Substitutions in an antibody against a penicillin-binding C-terminal domain-containing protein

The starting design is an antibody Fv with a heavy chain (HC) and a light chain (LC), each numbered sequentially. Its target is a penicillin-binding C-terminal domain-containing protein from unclassified Elusimicrobiota, possibly just one domain of it.

Target: MLKLANRKTAPKTAAKTKTTAVLTPDYVVLDYPKNLEPITARHYAVRVGSCDCVGMDLSIDDQPWQPCRWAVGYWWFDWNNFAPGTHQLVARMHKSNGDYVLSKRRRCKVV

Starting design: VH: QVQLQESGPGLVKPSQTLSLTCTVSAYSIISDDQWNWIRQHPGKGLEWIGYIHDEDNISYNPSLKSRVTISRDTSKNQFSLKLSSVTAADTAVYYCARLELKTETYSWGQGTTLTVSS VL: DIQMTQSPSSLSASVGDRVTITCRASQNINKYLAWYQQKPGKVPKPLIYSASTLESGVPSRFSGSGSGTDFTLTISSLQPEDVATYFCHQSGSPRYTFGAGTKLELK

Modelled complex:
Amino acid sequence: MLKLANRKTAPKTAAKTKTTAVLTPDYVVLDYPKNLEPITARHYAVRVGSCDCVGMDLSIDDQPWQPCRWAVGYWWFDWNNFAPGTHQLVARMHKSNGDYVLSKRRRCKVV
Amino acid sequence: QVQLQESGPGLVKPSQTLSLTCTVSAYSIISDDQWNWIRQHPGKGLEWIGYIHDEDNISYNPSLKSRVTISRDTSKNQFSLKLSSVTAADTAVYYCARLELKTETYSWGQGTTLTVSS
Amino acid sequence: DIQMTQSPSSLSASVGDRVTITCRASQNINKYLAWYQQKPGKVPKPLIYSASTLESGVPSRFSGSGSGTDFTLTISSLQPEDVATYFCHQSGSPRYTFGAGTKLELK
Repeated sequence: MLKLANRKTAPKTAAKTKTTAVLTPDYVVLDYPKNLEPITARHYAVRVGSCDCVGMDLSIDDQPWQPCRWAVGYWWFDWNNFAPGTHQLVARMHKSNGDYVLSKRRRCKVV
Repeated sequence: QVQLQESGPGLVKPSQTLSLTCTVSAYSIISDDQWNWIRQHPGKGLEWIGYIHDEDNISYNPSLKSRVTISRDTSKNQFSLKLSSVTAADTAVYYCARLELKTETYSWGQGTTLTVSS
Repeated sequence: DIQMTQSPSSLSASVGDRVTITCRASQNINKYLAWYQQKPGKVPKPLIYSASTLESGVPSRFSGSGSGTDFTLTISSLQPEDVATYFCHQSGSPRYTFGAGTKLELK
């Protein structure tokens, strides 16, 4: 049984676009997959939410950073060819001043 | 300028747990930076042990992962290394280091020598 | 894990020689490669970051090049104070790796 988050420019009832940082500093968060989400599909659209930034990378299982693509208020990575078992994801947000910010690690399980 | 100073016992017996502490001055460890431990065996190269960014974002050298714990104490502006079940092979100079984000290069402590007695 | 293969392990050169040291990554690390110089009894000193950008205060005879998997440190004209061990370091993944080092000596 497979249900992935939208893999394209999805209209988001679940997406709370954070286009302005009203009271928050710089942020980067893995929106999908959710913590410990079971993944049963052969592919998954990873979604990263952030404040304004100039780039986004993703590392899965501490593998080399790979770029995410920007679309419709979010950063996306099309993840496929993953082995069964627990996986860890970290996003790296690049700021215009050359600094970067790491997301918290997100765990999920491919079943 | 950030200052880092390692402290620890200097001499440890085989099978014990090494504990080292890095005291950070003139800069807060509550930051976006990564707080690293690196070691260098006598006459040899550098070996990255791991880093802590925060409690949710810790990375370890896979060859040491089963024996290593890195943690921080934000109230003391310190971060620490524990290395369990030490042997003579763990004899080295241990450095703490801050990874600077823009350059991804280290600001190094002075290093502290750990000798595992035989 | 990303392996960094550094060569040569040692070399001897004369003052004024052009010196080239290489590092090869087992996986693509983009430009996330730094070069360090270490003299005996001293902490390592960064020379180059992001593969090719010179650290502040580093003499212009040092240069770096490469991206992806193959990287080179060059000293255009060796000086006596350049005798040291040189290391590369990759941060192209969250698990960092040093090269084994290159010991540079004067002939």

HC CDR-H3 lies against the target strand around Y100 and reaches target R92, while CDR-H2 meets the target loop S103 to R105. The LC covers the target loop D62 to W65 and also touches target R92. Every binding verdict here derives from modelled structures, so both structures and outcomes are computed, not measured. Each round is compared with the template, the best design so far.

1. What is the expected binding outcome of HC L101K relative to the starting template? HC L101 rests against target Y100. Prediction: Likely much improved. The lysine keeps that packing, hydrogen-bonds to the Y100 backbone and forms a salt bridge with target D99. HC Q34 and H53 also gain contacts. A polar partner probably suits this acidic spot better than leucine does. The variant becomes the template.

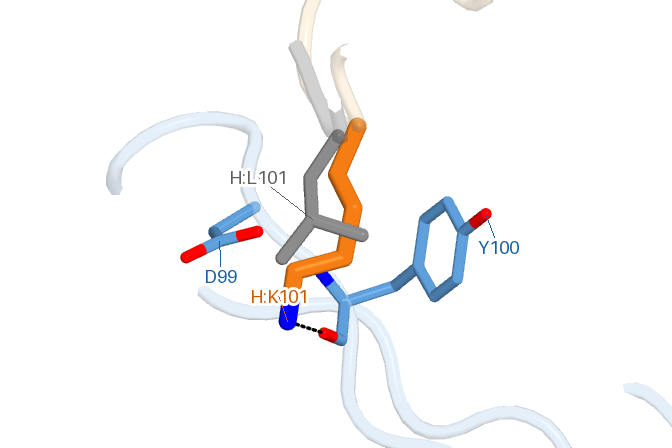
HC L101K beside target D99 and Y100, with the old side chain gray, the new one orange and target residues blue. The close-ups each come from a single predicted structure, whose polar contacts are dashed; only those that persist from model to model count as bonds in the text.

2. Is any binding penalty predicted from HC D54G, HC I58Q and LC Y32F? HC D54 pairs with target K104, HC I58 grazes target R105, and LC Y32 grazes target D57, R92 and H94. Prediction: Yes, a large one. The model finds no reliable binding position. Losing a charge pair and a hydroxyl may matter, but the effects cannot be separated.

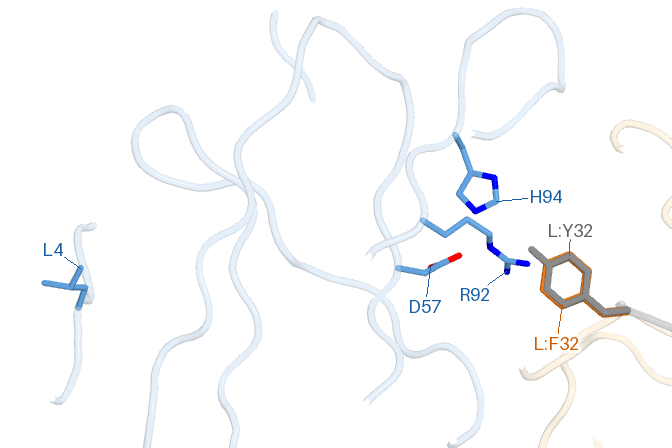
LC Y32F with target D57, R92 and H94.

3. Do HC K101R, LC Y32F and LC G92T bring about stronger predicted binding? HC K101 holds target D99 and Y100, LC Y32 lies lightly against target R92, and LC G92 makes a backbone hydrogen bond with target W65. Prediction: No, binding weakens greatly. The variant has no dependable placement, so contacts offer no explanation. Keeping a positive charge at HC 101 is not enough in this combination.

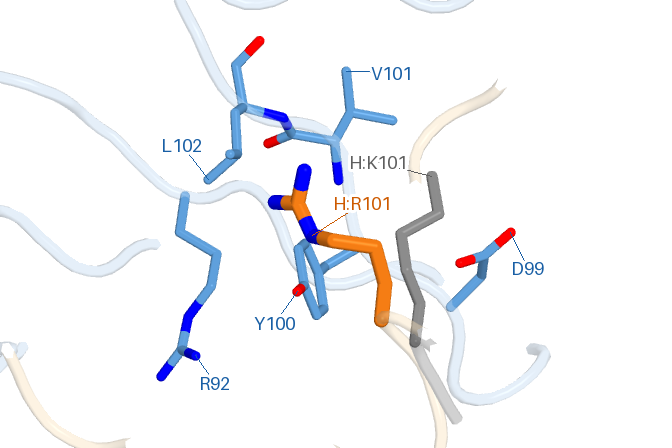
HC K101R overlaid on the template's pose near target D99 and Y100.

4. Do HC Q34L, LC Q27H and LC S91D leave the predicted affinity intact? HC Q34 hydrogen-bonds to target Y100 and packs against L102, LC Q27 leans on target P64, and LC S91 brushes target W65 and R92. Prediction: No, affinity drops. The LC contacts change little, but the leucine only skims its target neighbours, and HC E104 loses its salt bridge to target R92. The missing amide hydrogen bond is one plausible cause.

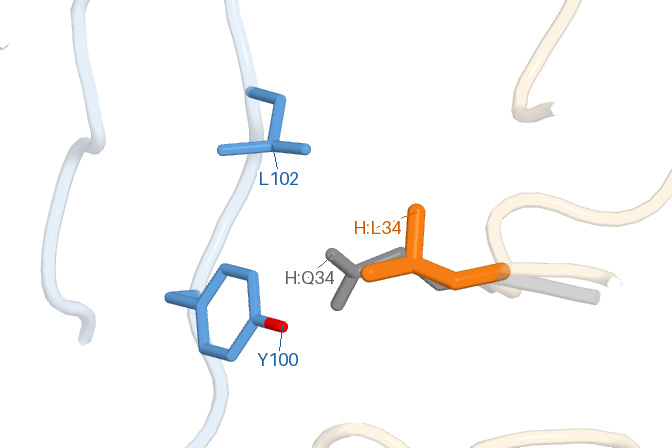
HC Q34L with target Y100 and L102.

5. If we introduced HC E104Y, LC Q27L and LC Y32R, should we expect the binder to improve? HC E104 pairs with target R92 and packs against Y100, LC Q27 meets target P64, and LC Y32 grazes target R92. Prediction: No, expect a steep decline. No trustworthy complex emerges. Removing an acid and adding a base near target R92 may create repulsion.

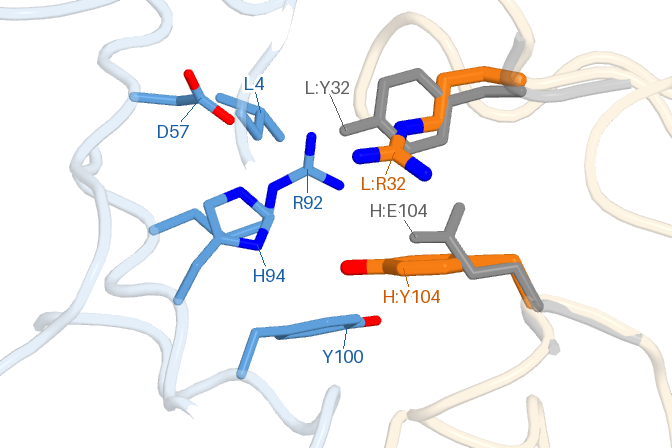
HC E104Y and LC Y32R overlaid on the template's pose near target R92, H94 and Y100.

6. How would predicted binding shift if the binder took on HC D32S, HC E104V and LC S93D? HC D32 touches target V101, HC E104 engages target R92 and Y100, and LC S93 rests on target P64. Prediction: It would likely weaken greatly. The aspartate still meets P64, but the serine has no stable contact, and the valine hardly reaches Y100 and cannot pair with R92. These losses may add up.

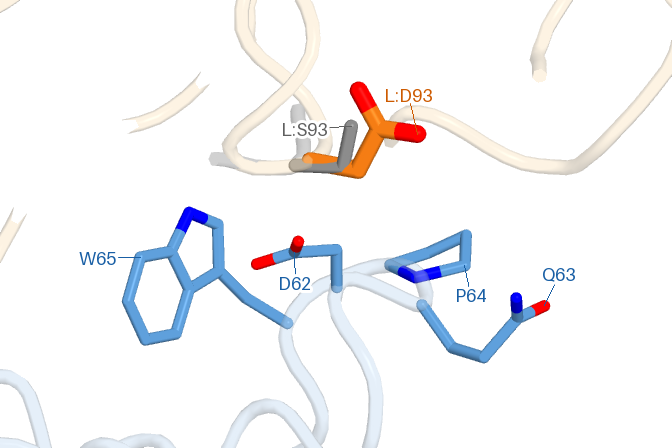
LC S93D beside the target loop D62 to W65.

7. What binding outcome is expected from HC D56S, S59D and K101G? HC D56 pairs with target K104, HC S59 brushes target D62 and R105, and HC K101 holds target D99 and Y100. Prediction: Likely severely impaired. The salt bridges to K104 and D99 disappear. The new aspartate pairs with R105 but sits near the like-charged D62. Any of these changes could contribute.

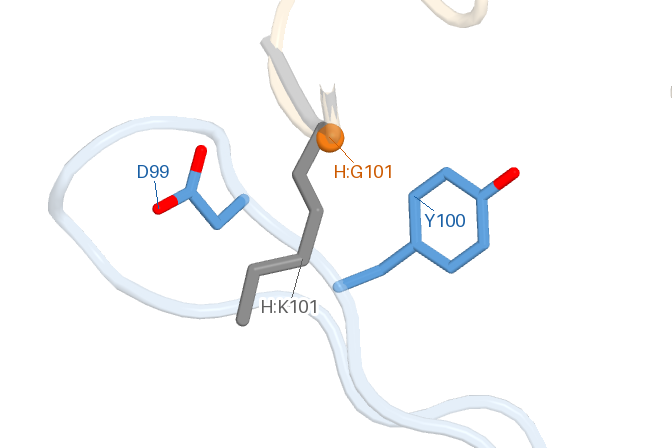
HC K101G near target D99 and Y100, with the template overlaid on the variant's pose.

8. Is any binding penalty predicted from HC S59D alone? The serine makes only glancing contact with target D62 and R105. Prediction: Yes, a penalty. The aspartate again bridges to R105 while approaching D62, and HC Q34 and H53 lose their target contacts. Repulsion and disturbed packing probably outweigh the new bridge. The larger drop in round 7 suggests that its other substitutions added harm.

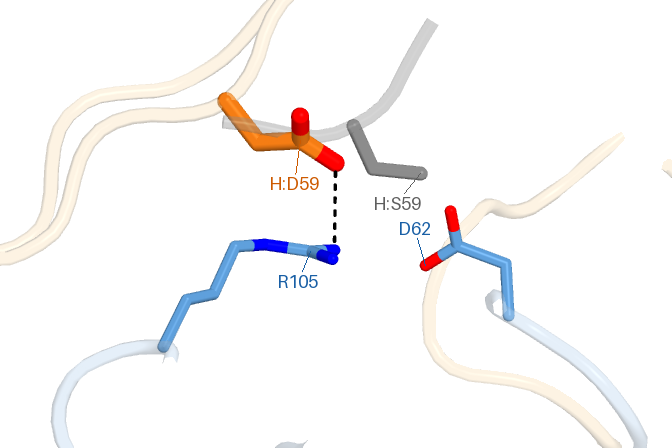
HC S59D with target D62 and R105.

9. Do HC D32M, HC K101H and LC S93G bring about stronger predicted binding? HC D32 touches target V101, HC K101 holds target D99 and Y100, and LC S93 meets target P64. Prediction: No, binding weakens sharply. The model cannot settle on a position. A mostly neutral, rigid histidine may fit poorly beside D99, though its effect is not isolated.

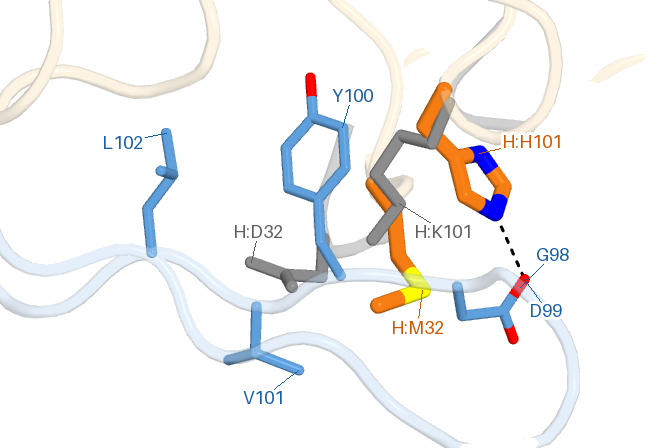
HC K101H and D32M with the target strand G98 to L102.

10. Does HC E55D leave the predicted affinity intact? HC E55 has no lasting contact with the target. Prediction: Yes, affinity is about the same. The aspartate makes none either, so shortening this acid probably goes unfelt at the interface. The template is still the round 1 design.

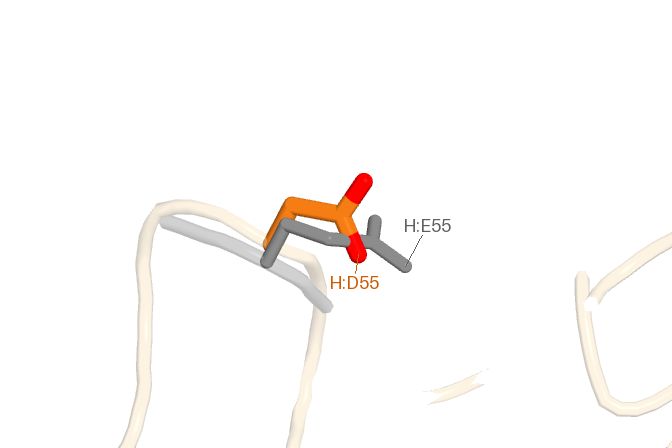
HC E55D, with no target residue close enough to draw.

11. If we introduced HC E55D, L99F and K101T, should we expect the binder to improve? HC E55 makes no stable contact, HC L99 grazes target Y100, and HC K101 pairs with target D99 and packs against Y100. Prediction: Yes, improvement expected. The threonine hydrogen-bonds to D99 and keeps the Y100 packing, while the phenylalanine only grazes Y100. HC D32 gains a salt bridge to target K95, and HC Y51 meets target L102. Since E55D alone changed little, the gain probably involves the other two, and a positive charge at HC 101 appears unnecessary. All three enter the template.

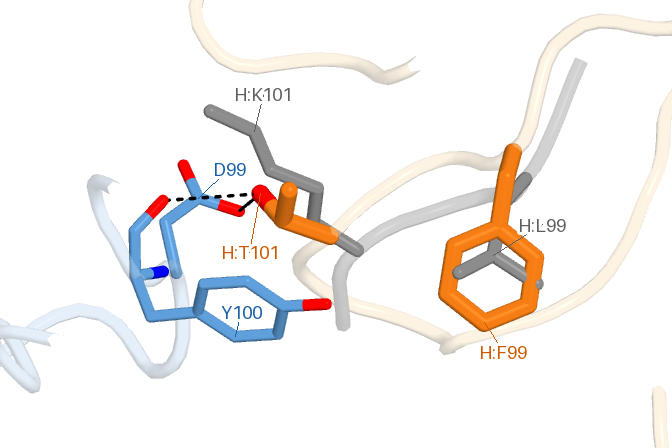
HC K101T and L99F beside target D99 and Y100.

12. How would predicted binding shift with HC T101R, LC Y32L and LC S91F? HC T101 engages target D99 and Y100, LC Y32 hydrogen-bonds to target R92, and LC S91 brushes target W65 and R92. Prediction: It would likely weaken greatly. No credible arrangement is found. Two bulkier side chains might crowd the interface, and leucine cannot make the tyrosine's hydrogen bond.

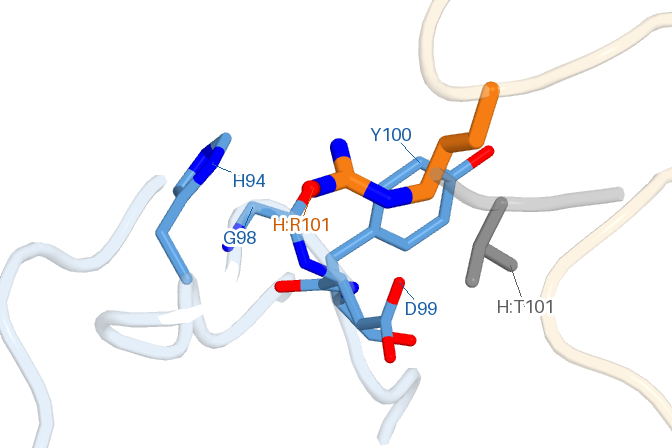
HC T101R with target H94, D99 and Y100.

13. What binding outcome is expected from HC Y51A? The tyrosine packs against target L102. Prediction: Likely severely impaired. The alanine has no stable target contact, HC Q34 loses its hydrogen bond to target Y100, and HC D56 and N57 lose contacts with target R105. The spread of losses suggests that the ring supports the surrounding binding surface.

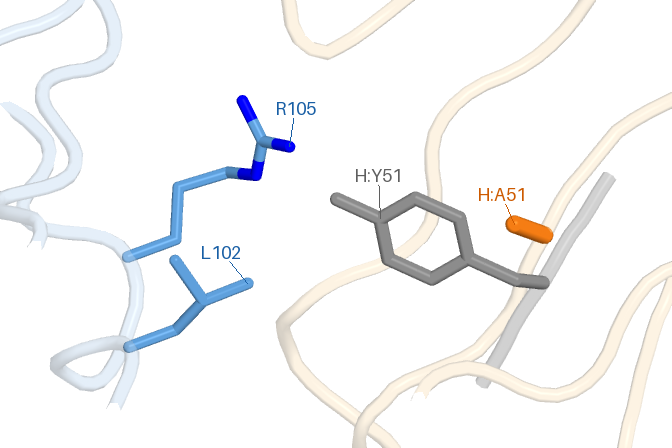
HC Y51A with target L102 and R105.

14. Is any binding penalty predicted from HC D32N and LC Y96F? HC D32 pairs with target K95, and LC Y96 just reaches target Y100. Prediction: None; it's a bonus. The asparagine hydrogen-bonds to target D99, the phenylalanine has no steady contact, and HC Q34 now packs against Y100. The gain comes despite losing the K95 bridge, the HC E104 bridge to target R92 and the HC Y51 contact with target L102. Removing an acid near D99 may help, but neither substitution is tested alone. Both join the template.

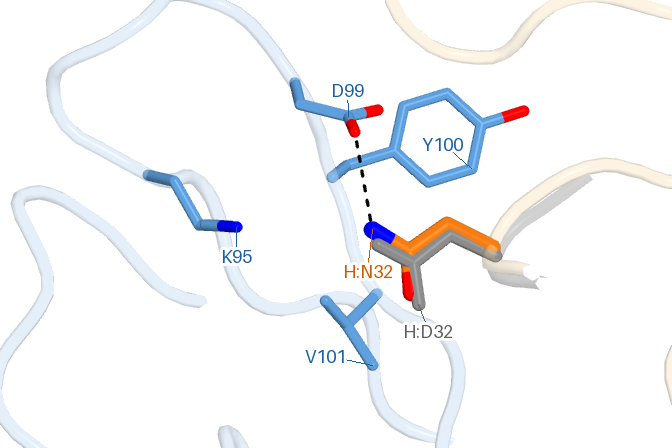
HC D32N with target K95, D99, Y100 and V101.

15. Do HC N32S, HC I58L and LC S93D bring about stronger predicted binding? HC N32 hydrogen-bonds to target D99, HC I58 bonds through its backbone to target R105, and LC S93 skims the target loop D62 to W65. Prediction: No, binding weakens. The leucine keeps the backbone bond, but the serine only brushes D99. The aspartate packs against target P64, while LC R95 loses its salt bridge to D62. An added acid near D62 may be responsible, though it is not isolated.

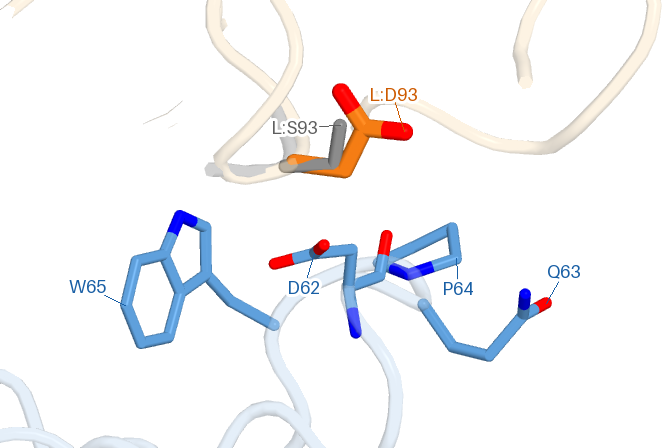
LC S93D with target D62, Q63, P64 and W65.

16. Do HC N32F and LC S93G leave the predicted affinity intact? HC N32 hydrogen-bonds to target D99, and LC S93 skims the target loop around P64. Prediction: Yes, affinity is essentially intact. The phenylalanine packs against target D26 and V101, perhaps making up for the lost hydrogen bond, and the glycine still grazes the loop. The template is unchanged.

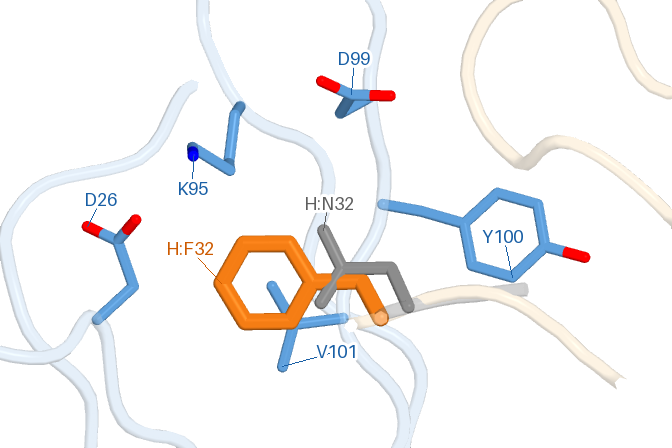
HC N32F with target D26, D99 and V101.

The best design is that of round 14, carrying HC D32N, E55D, L99F and L101T with LC Y96F. Its modelled interface is confident, and it is predicted to bind far better than the start.

Final design: VH: QVQLQESGPGLVKPSQTLSLTCTVSAYSIISNDQWNWIRQHPGKGLEWIGYIHDDDNISYNPSLKSRVTISRDTSKNQFSLKLSSVTAADTAVYYCARFETKTETYSWGQGTTLTVSS VL: DIQMTQSPSSLSASVGDRVTITCRASQNINKYLAWYQQKPGKVPKPLIYSASTLESGVPSRFSGSGSGTDFTLTISSLQPEDVATYFCHQSGSPRFTFGAGTKLELK

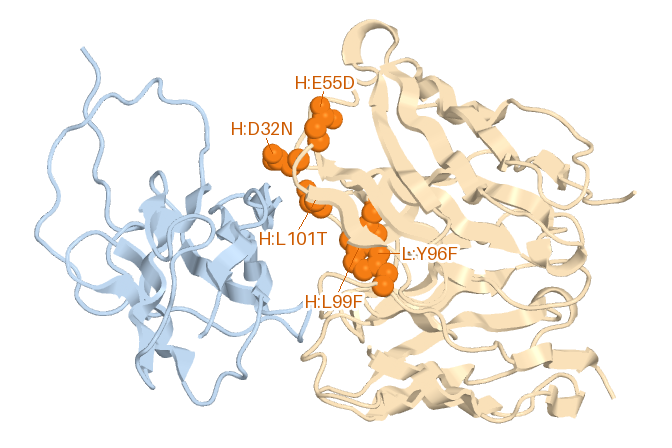
The final complex, with the target pale blue, the binder pale orange and side chains that differ from the start as orange spheres.

Along the target strand D99 to L102, the predictions favor polar contacts combined with packing. HC 101 does well as lysine or threonine, each engaging target D99 while lying against Y100. HC Q34 supplies an amide for target Y100, and HC H53 covers target L102. HC 51 needs more than alanine, probably for structural support. HC 32 accepts asparagine and, in one combination, phenylalanine.

Around that strand, the favored design keeps the acid HC D56 against target K104, hydrogen bonds from HC N57 and I58 to target R105, and LC Y32 against target R92. At the target loop D62 to W65, it keeps the backbone bond from LC G92, packing from LC P94 and the positive charge of LC R95.

The predictions argue most directly against alanine at HC 51 and aspartate at HC 59, where even a new salt bridge does not pay. With less certainty, since they appear only in combinations, they disfavor arginine, histidine or glycine at HC 101, aspartate at LC 93, and replacing HC Q34, HC E104 or LC Y32.